# Fitting a Minibinder to a DUF86 Protein

Picture a glycine within a helix, leaving a gap where other residues would put a side chain. That glycine lies in the site we are examining on our target, a bacterial DUF86 domain-containing protein.

Here is the target sequence: MNDRIRKSFLDIISASEEINDFVKDKTFSEFEQSRLLQKALEREFEIVGEALYRIKRIDEEILASVSEYQRIIGFRNILAHGYDIIDERLVWDAVTKHLPVLIKEINHILTT

And here is the starting minibinder, 68 residues long: SERIERLRRDFAAIRHLSEDEQKRRAKAIAKDFLGGNPTQEDLLDIDEFLSEFFDQSIINYVLEQLKQ

Computed backbone of the complex, before any changes:
């Protein structure tokens, strides 16, 4: 595995662990009421999406087993283009439904 | 749906054109598909459809052009 790809996968895992810490014991209502938490998660997803984009540029085939990688890059694309506030439900669903799958898929890649 | 199938056919039909033509035509196709007030979910969907056919430079251009 290319060293830059491995580092990018590790960056995704690190950012994902921070996201999990930030949302630990939080509800959607608490997230919806906290601009600080909203901005923190948006920044973390920007990091995750940028890392996935770097991997895609180097070797897209390695992402074949990362089922949601283009959707997460899409979040980064939208944030990078300065669209208004991201829909809080979309961000929360990404954290609670999609992020655990991403972490599992990346850990599998890193151990094989 | 037939709308999504048409969108994919329209994108596929322009893949071998120059980068400038891909940008111009992909913008027009996406704008026609989305209508006047796309939701963030619509923008995520169009980003995903664009990524099936085009390089990131095309995707970035189209998303920038869809801003007001």
């Amino acid at each position: 595995m290319n060293d830059r790809i491995r580092k990018s996968f590790l960056d995704i895992i690190s950012a994902s662990e921070e996201i999990n810490d930030f949302v630990k014991d939080k509800t959607f209502s608490e997230f919806e009421q906290s601009r600080l938490l909203q901005k923190a998660l948006e920044r973390e997803f920007e990091i995750v999406g940028e890392a996935l984009y770097r991997i895609k540029r180097i070797d897209e085939e390695i992402l074949a087993s990362v089922s949601e990688y283009q959707r997460i890059i899409g979040f980064r694309n939208i944030l990078a283009h300065g669209y208004d506030i991201i829909d809080e439900r979309l961000v929360w669903d990404a954290v609670t439904k999609h992020l655990p799958v991403l972490i599992k898929e990346i850990n599998h890649i890193l151990t094989t | 749906s037939e709308r999504i199938e048409r969108l994919r056919r329209d994108f596929a039909a322009i893949r071998h054109l120059s980068e400038d033509e891909q940008k111009r035509r992909a913008k027009a196709i996406a704008k026609d598909f989305l209508g006047g007030n796309p939701t963030q979910e619509d923008l995520l969907d169009i980003d995903e459809f664009l990524s099936e056919f085009f390089d990131q430079s095309i995707i970035n251009y189209v998303l920038e052009q869809l801003k007001q």

Every structure and binding effect that follows is predicted by computer, not measured. Each mutant is built on the best design so far, the incumbent, and compared with it. We begin with a binder that the model cannot place reliably on the target.

## L66M

Against the target, L66M is predicted to perform on par with the incumbent. The flexible methionine, in the binder's fourth helix, only grazes the target's Tyr83. We keep leucine.

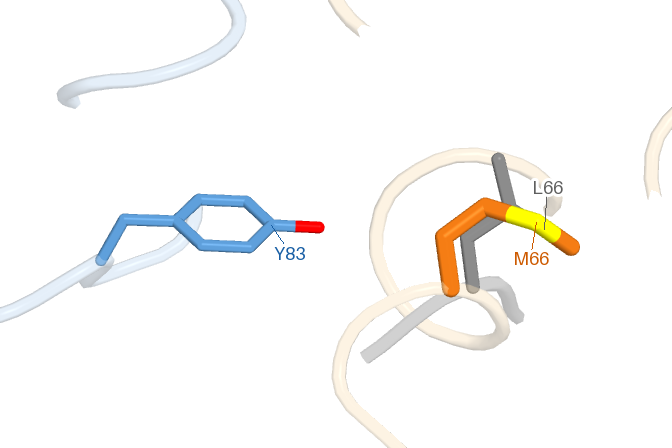
L66M near the target's Tyr83, with the old side chain gray, the new one orange and target residues blue. These views use one predicted model apiece and draw its polar contacts as dashes; the text counts only contacts that most of the models share.

## L44Y/E48D

Our model suggests that L44Y/E48D hinders recognition. These third-helix replacements add an aromatic ring and shorten an acid, but with no dependable pose before or after, contacts cannot explain the decline.

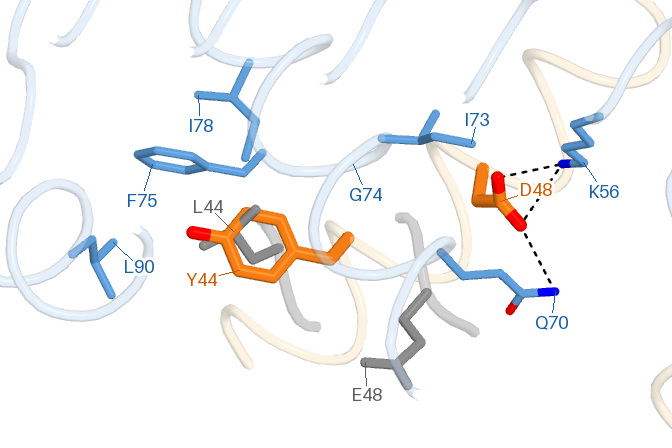
L44Y/E48D with the target's Gln70, Gly74, Phe75 and Ile78.

## L44W

L44W seems, by prediction, to hurt binding. The larger ring leaves the binder's placement just as uncertain, so the reason is unclear.

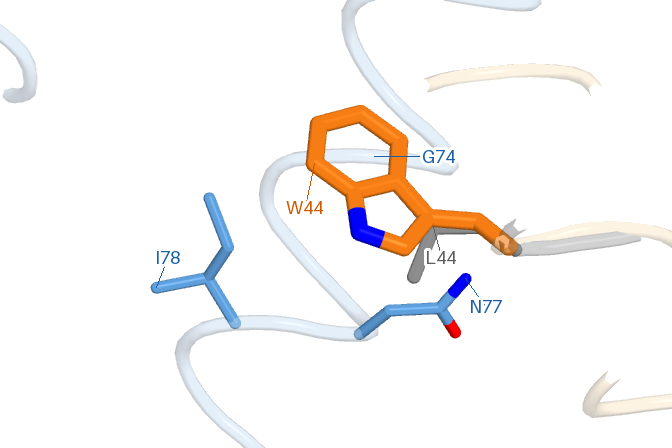
L44W near the target's Gly74, Asn77 and Ile78, with the old binder overlaid on the new pose.

## K67H

K67H performs about as well as the incumbent in the calculation. Near the end of the fourth helix, histidine lies against the target's Gly82 and Tyr83, hydrogen bonding to the former's backbone and, through its own backbone, to the latter. These contacts bring no clear gain, so lysine stays.

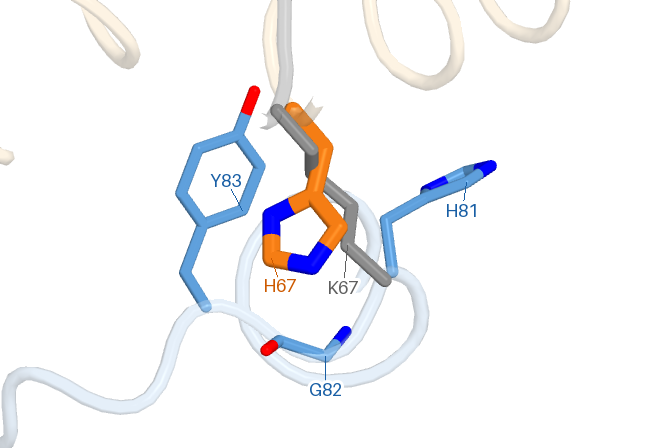
K67H with the target's His81, Gly82 and Tyr83.

## N60D

The model suggests that N60D enhances recognition. Where asparagine had no settled partner, this fourth-helix aspartate rests against the target's His81 and hydrogen bonds to it. A carboxylate is a good acceptor for a histidine NH, which may help fix the pose. This mutant becomes the incumbent.

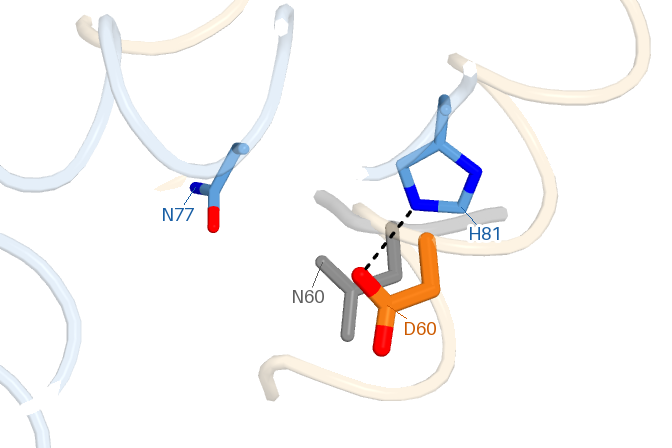
N60D with the target's Asn77 and His81.

## D45Q/L63S

D45Q/L63S looks very damaging to predicted binding. In the incumbent, the binder's Asp45 forms a salt bridge with the target's Arg71, while its Leu63 covers the target's Asn77 and His81. Removing both the charge and the hydrophobic cover leaves no reliable pose, though we cannot divide the blame.

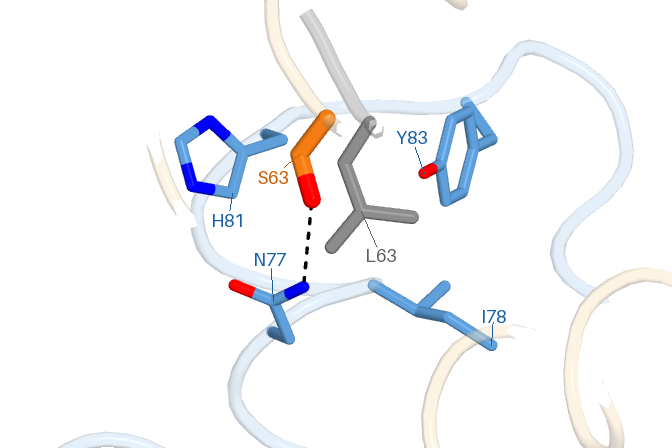
L63S with the target's Asn77, Ile78, His81 and Tyr83.

## Q56M

Q56M is predicted to perform worse than the incumbent. The binder's Gln56, in helix four, leans on the target's Tyr53 and hydrogen bonds to its Asn77. Methionine has similar length but no amide, and the pose becomes uncertain, perhaps for want of that bond.

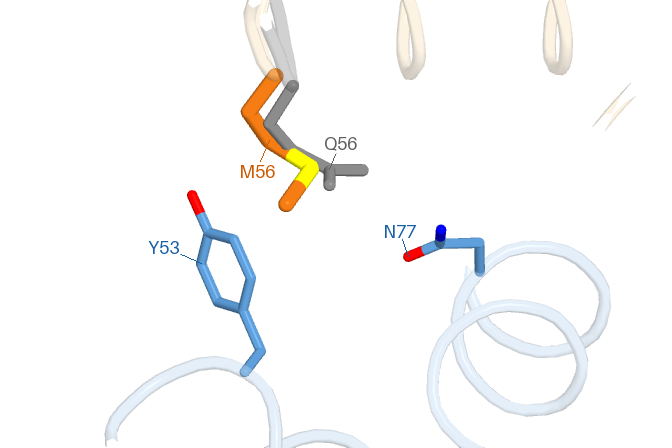
Q56M overlaid on the earlier pose, beside the target's Tyr53 and Asn77.

## L44Y/Q56M

Our model suggests that L44Y/Q56M severely hinders recognition. The binder's Leu44 nestles among the target's Arg71, Gly74, Phe75 and Ile78, and the mutant loses any clear placement. The drop exceeds that of Q56M alone, hinting that tyrosine's polar-tipped ring suits this largely greasy patch poorly.

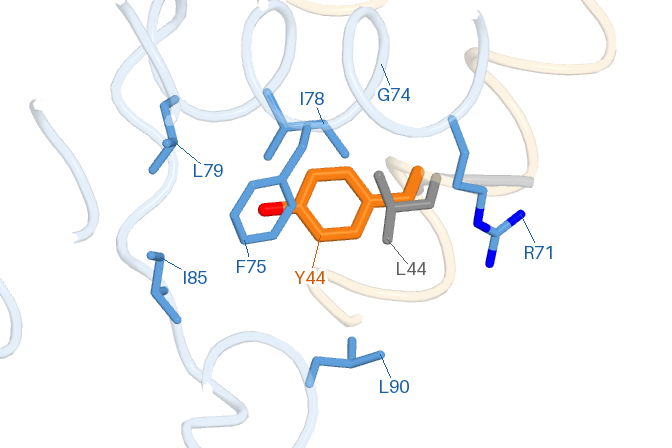
L44Y overlaid on the earlier pose, among the target's Arg71, Gly74, Phe75 and Ile78.

## L44A

L44A appears to hurt predicted binding badly. A methyl group presumably cannot cover the patch that leucine filled, and again the binder finds no stable position.

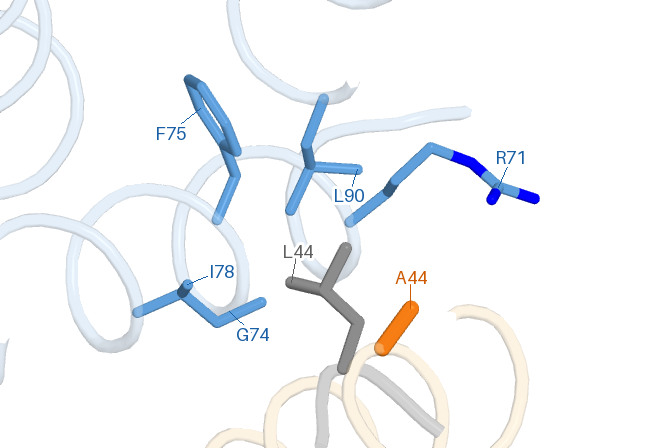
L44A with the target's Arg71, Gly74, Phe75, Ile78 and Leu90.

## P38L

Against the target, P38L is expected to perform far better than the incumbent. Proline, in the loop before the binder's third helix, had no lasting contact. Leucine reaches the target's Tyr83 and Ile85, plausibly extending the hydrophobic interface.

Its neighbors adjust too. The binder's Leu43 meets the target's Ile85, and its Gln40 and Glu41 meet the target's Leu90. Gln40 leaves the target's Ile86, and the binder's Lys67 loses a backbone hydrogen bond to the target's Tyr83. We carry P38L forward alongside N60D.

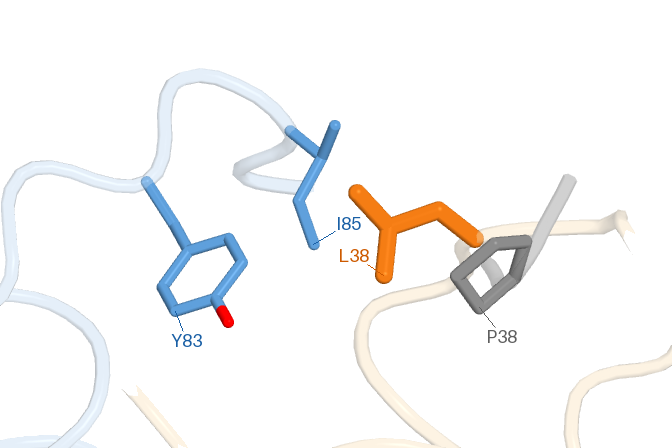
P38L with the target's Tyr83 and Ile85.

## L44W

On this incumbent, the model suggests that L44W greatly hinders recognition. Yet tryptophan reaches the target's Leu90 and hydrogen bonds to the backbone of its Arg71, while giving up leucine's contact with Gly74.

Look at the surroundings. The binder's Gln40 shifts toward the target's Ile85 and Ile86, and the binder's Glu41 and Leu43 lose their new contacts. Its Asp47 now presses on the target's Ile78, and a charge against that hydrocarbon could be costly.

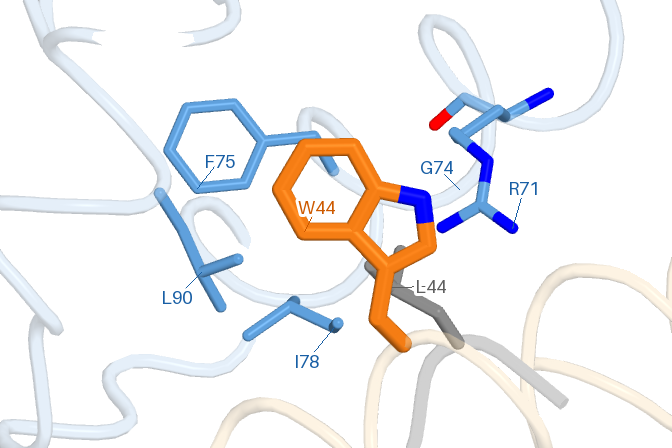
L44W among the target's Arg71, Gly74, Phe75, Ile78 and Leu90.

## E48D/K67F

E48D/K67F looks very harmful to modelled binding. The shorter acid keeps its salt bridge to the target's Arg71 but no longer touches Gln70. Phenylalanine lies against the target's His81, Gly82 and Ile85, but cannot make lysine's hydrogen bond to the His81 backbone. The binder's Leu38, Glu41 and Leu44 also lose contacts, and either replacement could be responsible.

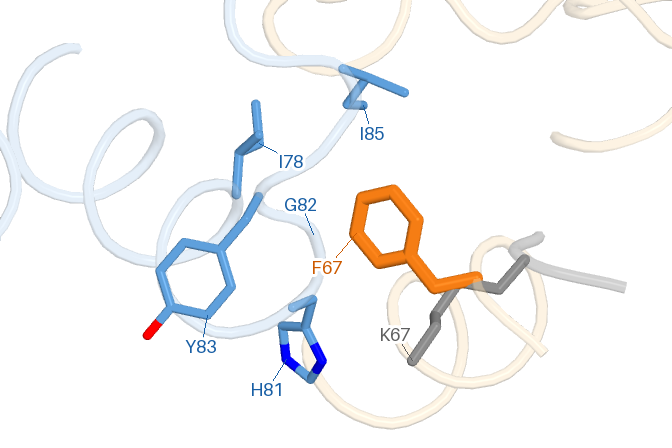
K67F with the target's His81, Gly82, Tyr83 and Ile85.

## Q40F/E64H

Q40F/E64H is predicted to perform on par with the incumbent. Early in helix three, phenylalanine trades glutamine's hydrogen bond to the target's Asp87 backbone for broader contact, adding Ile78, Ile85 and Ile86 to Phe75 and Leu90. In helix four, histidine merely brushes the target's His81, where glutamate made a hydrogen bond. Gains and losses may cancel, and we keep neither replacement.

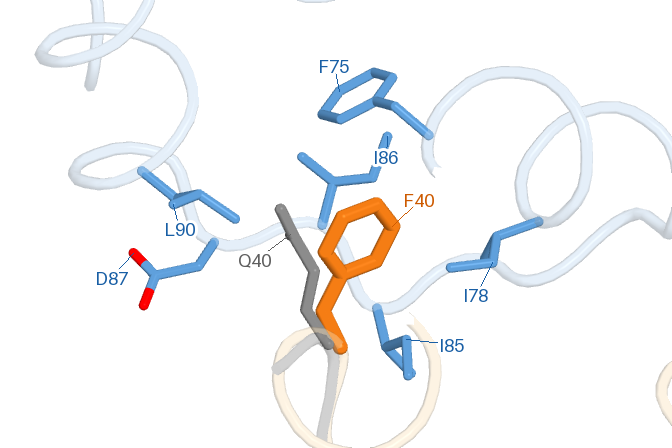
Q40F with the target's Phe75, Ile78, Ile85, Ile86 and Leu90.

## T39V/L43W

Our model suggests that T39V/L43W sharply hinders recognition. The binder's loop residue Thr39 hardly meets the target's Ile85, whereas its Leu43 fits against the target's Ile78, Tyr83 and Ile85. The mutant has no dependable pose. Crowding by tryptophan is plausible, but valine is not tested separately.

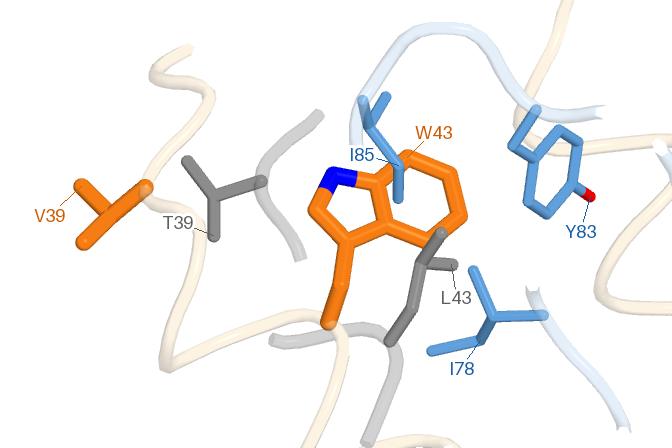
T39V/L43W with the target's Ile78, Tyr83 and Ile85.

## L44W/D47A

L44W/D47A seems to help predicted binding. Tryptophan again hydrogen bonds to the target's Arg71 backbone and spreads over Phe75, Ile78 and Leu90. One helical turn along, alanine gives up aspartate's hydrogen bonds to the target's Gln70 and Asn77, and sits against Gly74 and Ile78.

Remember that tryptophan alone fared far worse on this same incumbent, so alanine makes the difference when the ring is present. A small nonpolar neighbor probably lets it settle where aspartate did not. We have no test of D47A alone, and the pair goes forward together.

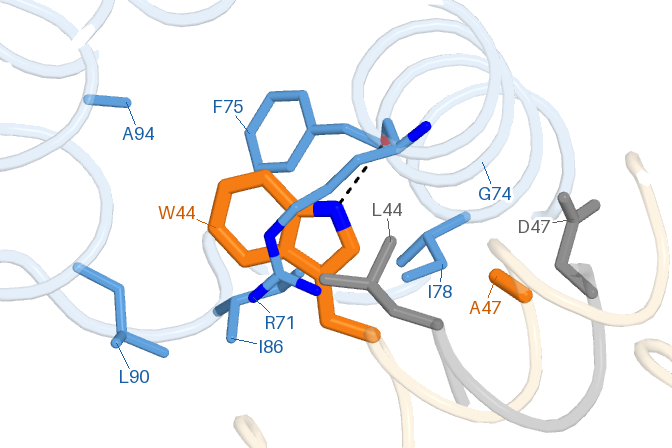
L44W/D47A with the target's Arg71, Gly74, Phe75, Ile78 and Leu90.

## I59T

I59T performs much like the incumbent in the prediction. Both branched side chains touch the target's Asn77 from helix four, suggesting some tolerance for polarity here. Isoleucine stays.

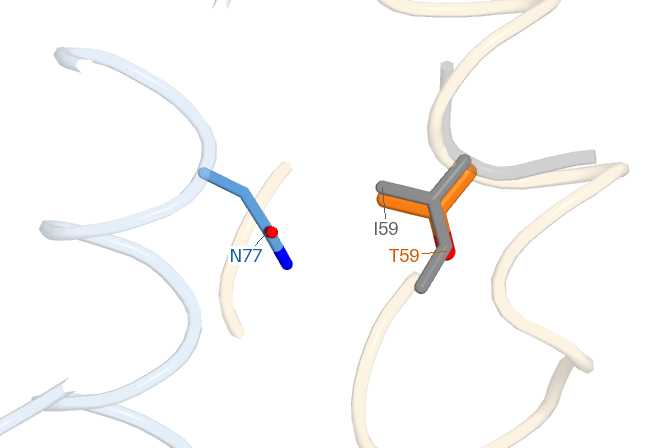
I59T beside the target's Asn77.

## E41Q

The model suggests that E41Q leaves recognition essentially unchanged. Acid and amide both rest on the target's Leu90 from helix three, so the charge seems dispensable. We retain glutamate.

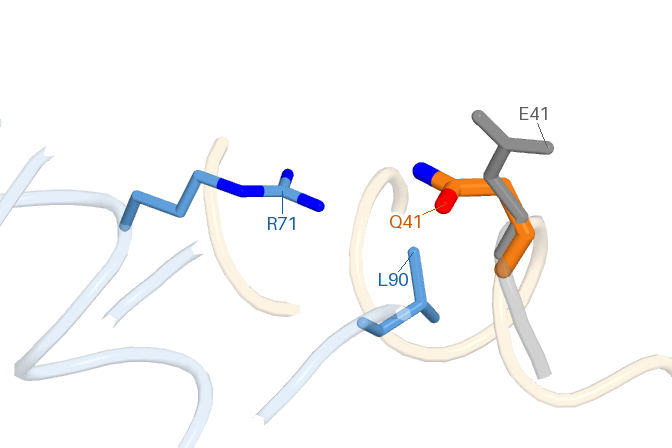
E41Q with the target's Arg71 and Leu90.

## E48N

E48N appears to hurt computed binding severely. Glutamate lies along the target's Gln70 and forms a salt bridge with Arg71. The shorter, neutral asparagine loses both interactions, though it hydrogen bonds to the Arg71 backbone. The binder's Ser51 also exchanges hydrogen bonds to the target's Lys56 and Gln70 for one to Asn77. Charge and reach may both matter, since the mutants containing aspartate here also fared poorly, albeit alongside other replacements.

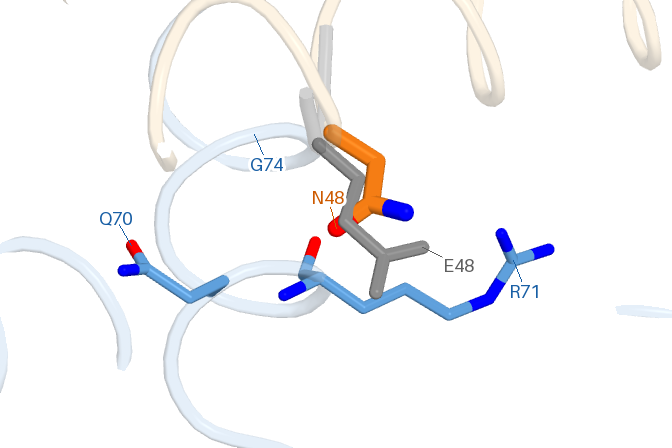
E48N with the target's Gln70, Arg71 and Gly74.

## S51F

Against the target, S51F is predicted to perform far worse than the incumbent. Serine, late in helix three, hydrogen bonds to the target's Lys56 and Gln70. Phenylalanine removes the hydroxyl and probably crowds this polar spot, and the pose is no longer reliable.

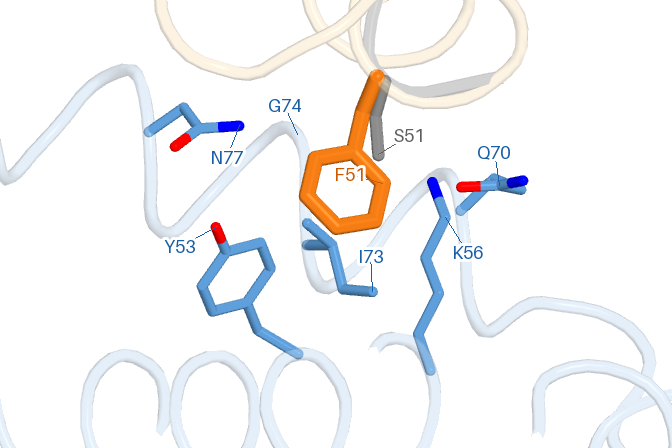
S51F overlaid on the earlier pose, near the target's Tyr53, Lys56, Gln70 and Asn77.

## The design and its target

The best design overall carries P38L/L44W/D47A/N60D: SERIERLRRDFAAIRHLSEDEQKRRAKAIAKDFLGGNLTQEDLWDIAEFLSEFFDQSIIDYVLEQLKQ

It is predicted to bind far better than the starting design, with a confidently modelled interface.

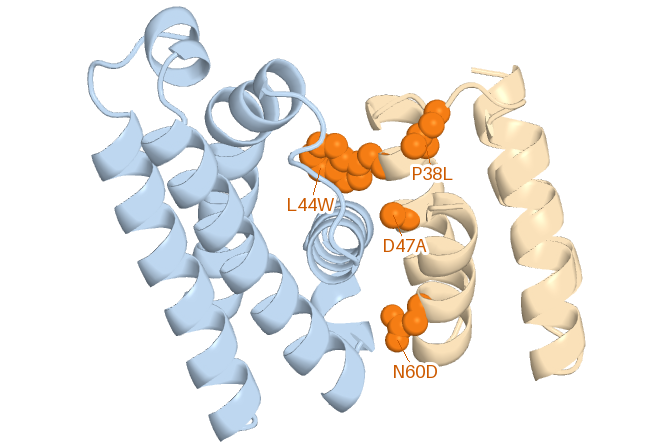
The final complex, with the target pale blue, the binder pale orange and side chains that differ from the start as orange spheres.

So what does this target want? The predictions favor a hydrophobic center, with binder position 44 covering the target's Phe75 and Ile78. Leucine serves, and tryptophan does better when paired with alanine at 47, facing the target's Gly74. Leucine at binder position 38 is also favored, although it is not among the final model's steady contacts.

Around that center, the predictions favor polar partners: glutamate at binder position 48 for the target's Arg71, serine at 51 for Lys56 and Gln70, glutamine at 56 for Asn77, and aspartate at 60 for His81. The binder's Leu43, Asp45, Leu63 and Lys67 look worth keeping, though the unfavorable evidence on changing them comes only from paired replacements. Its positions 41, 59 and 66 tolerate the modest changes tried.

The predictions argue against alanine and probably tyrosine at binder position 44, tryptophan there beside Asp47, a short neutral residue at 48, a bulky ring at 51, and methionine in place of the amide at 56.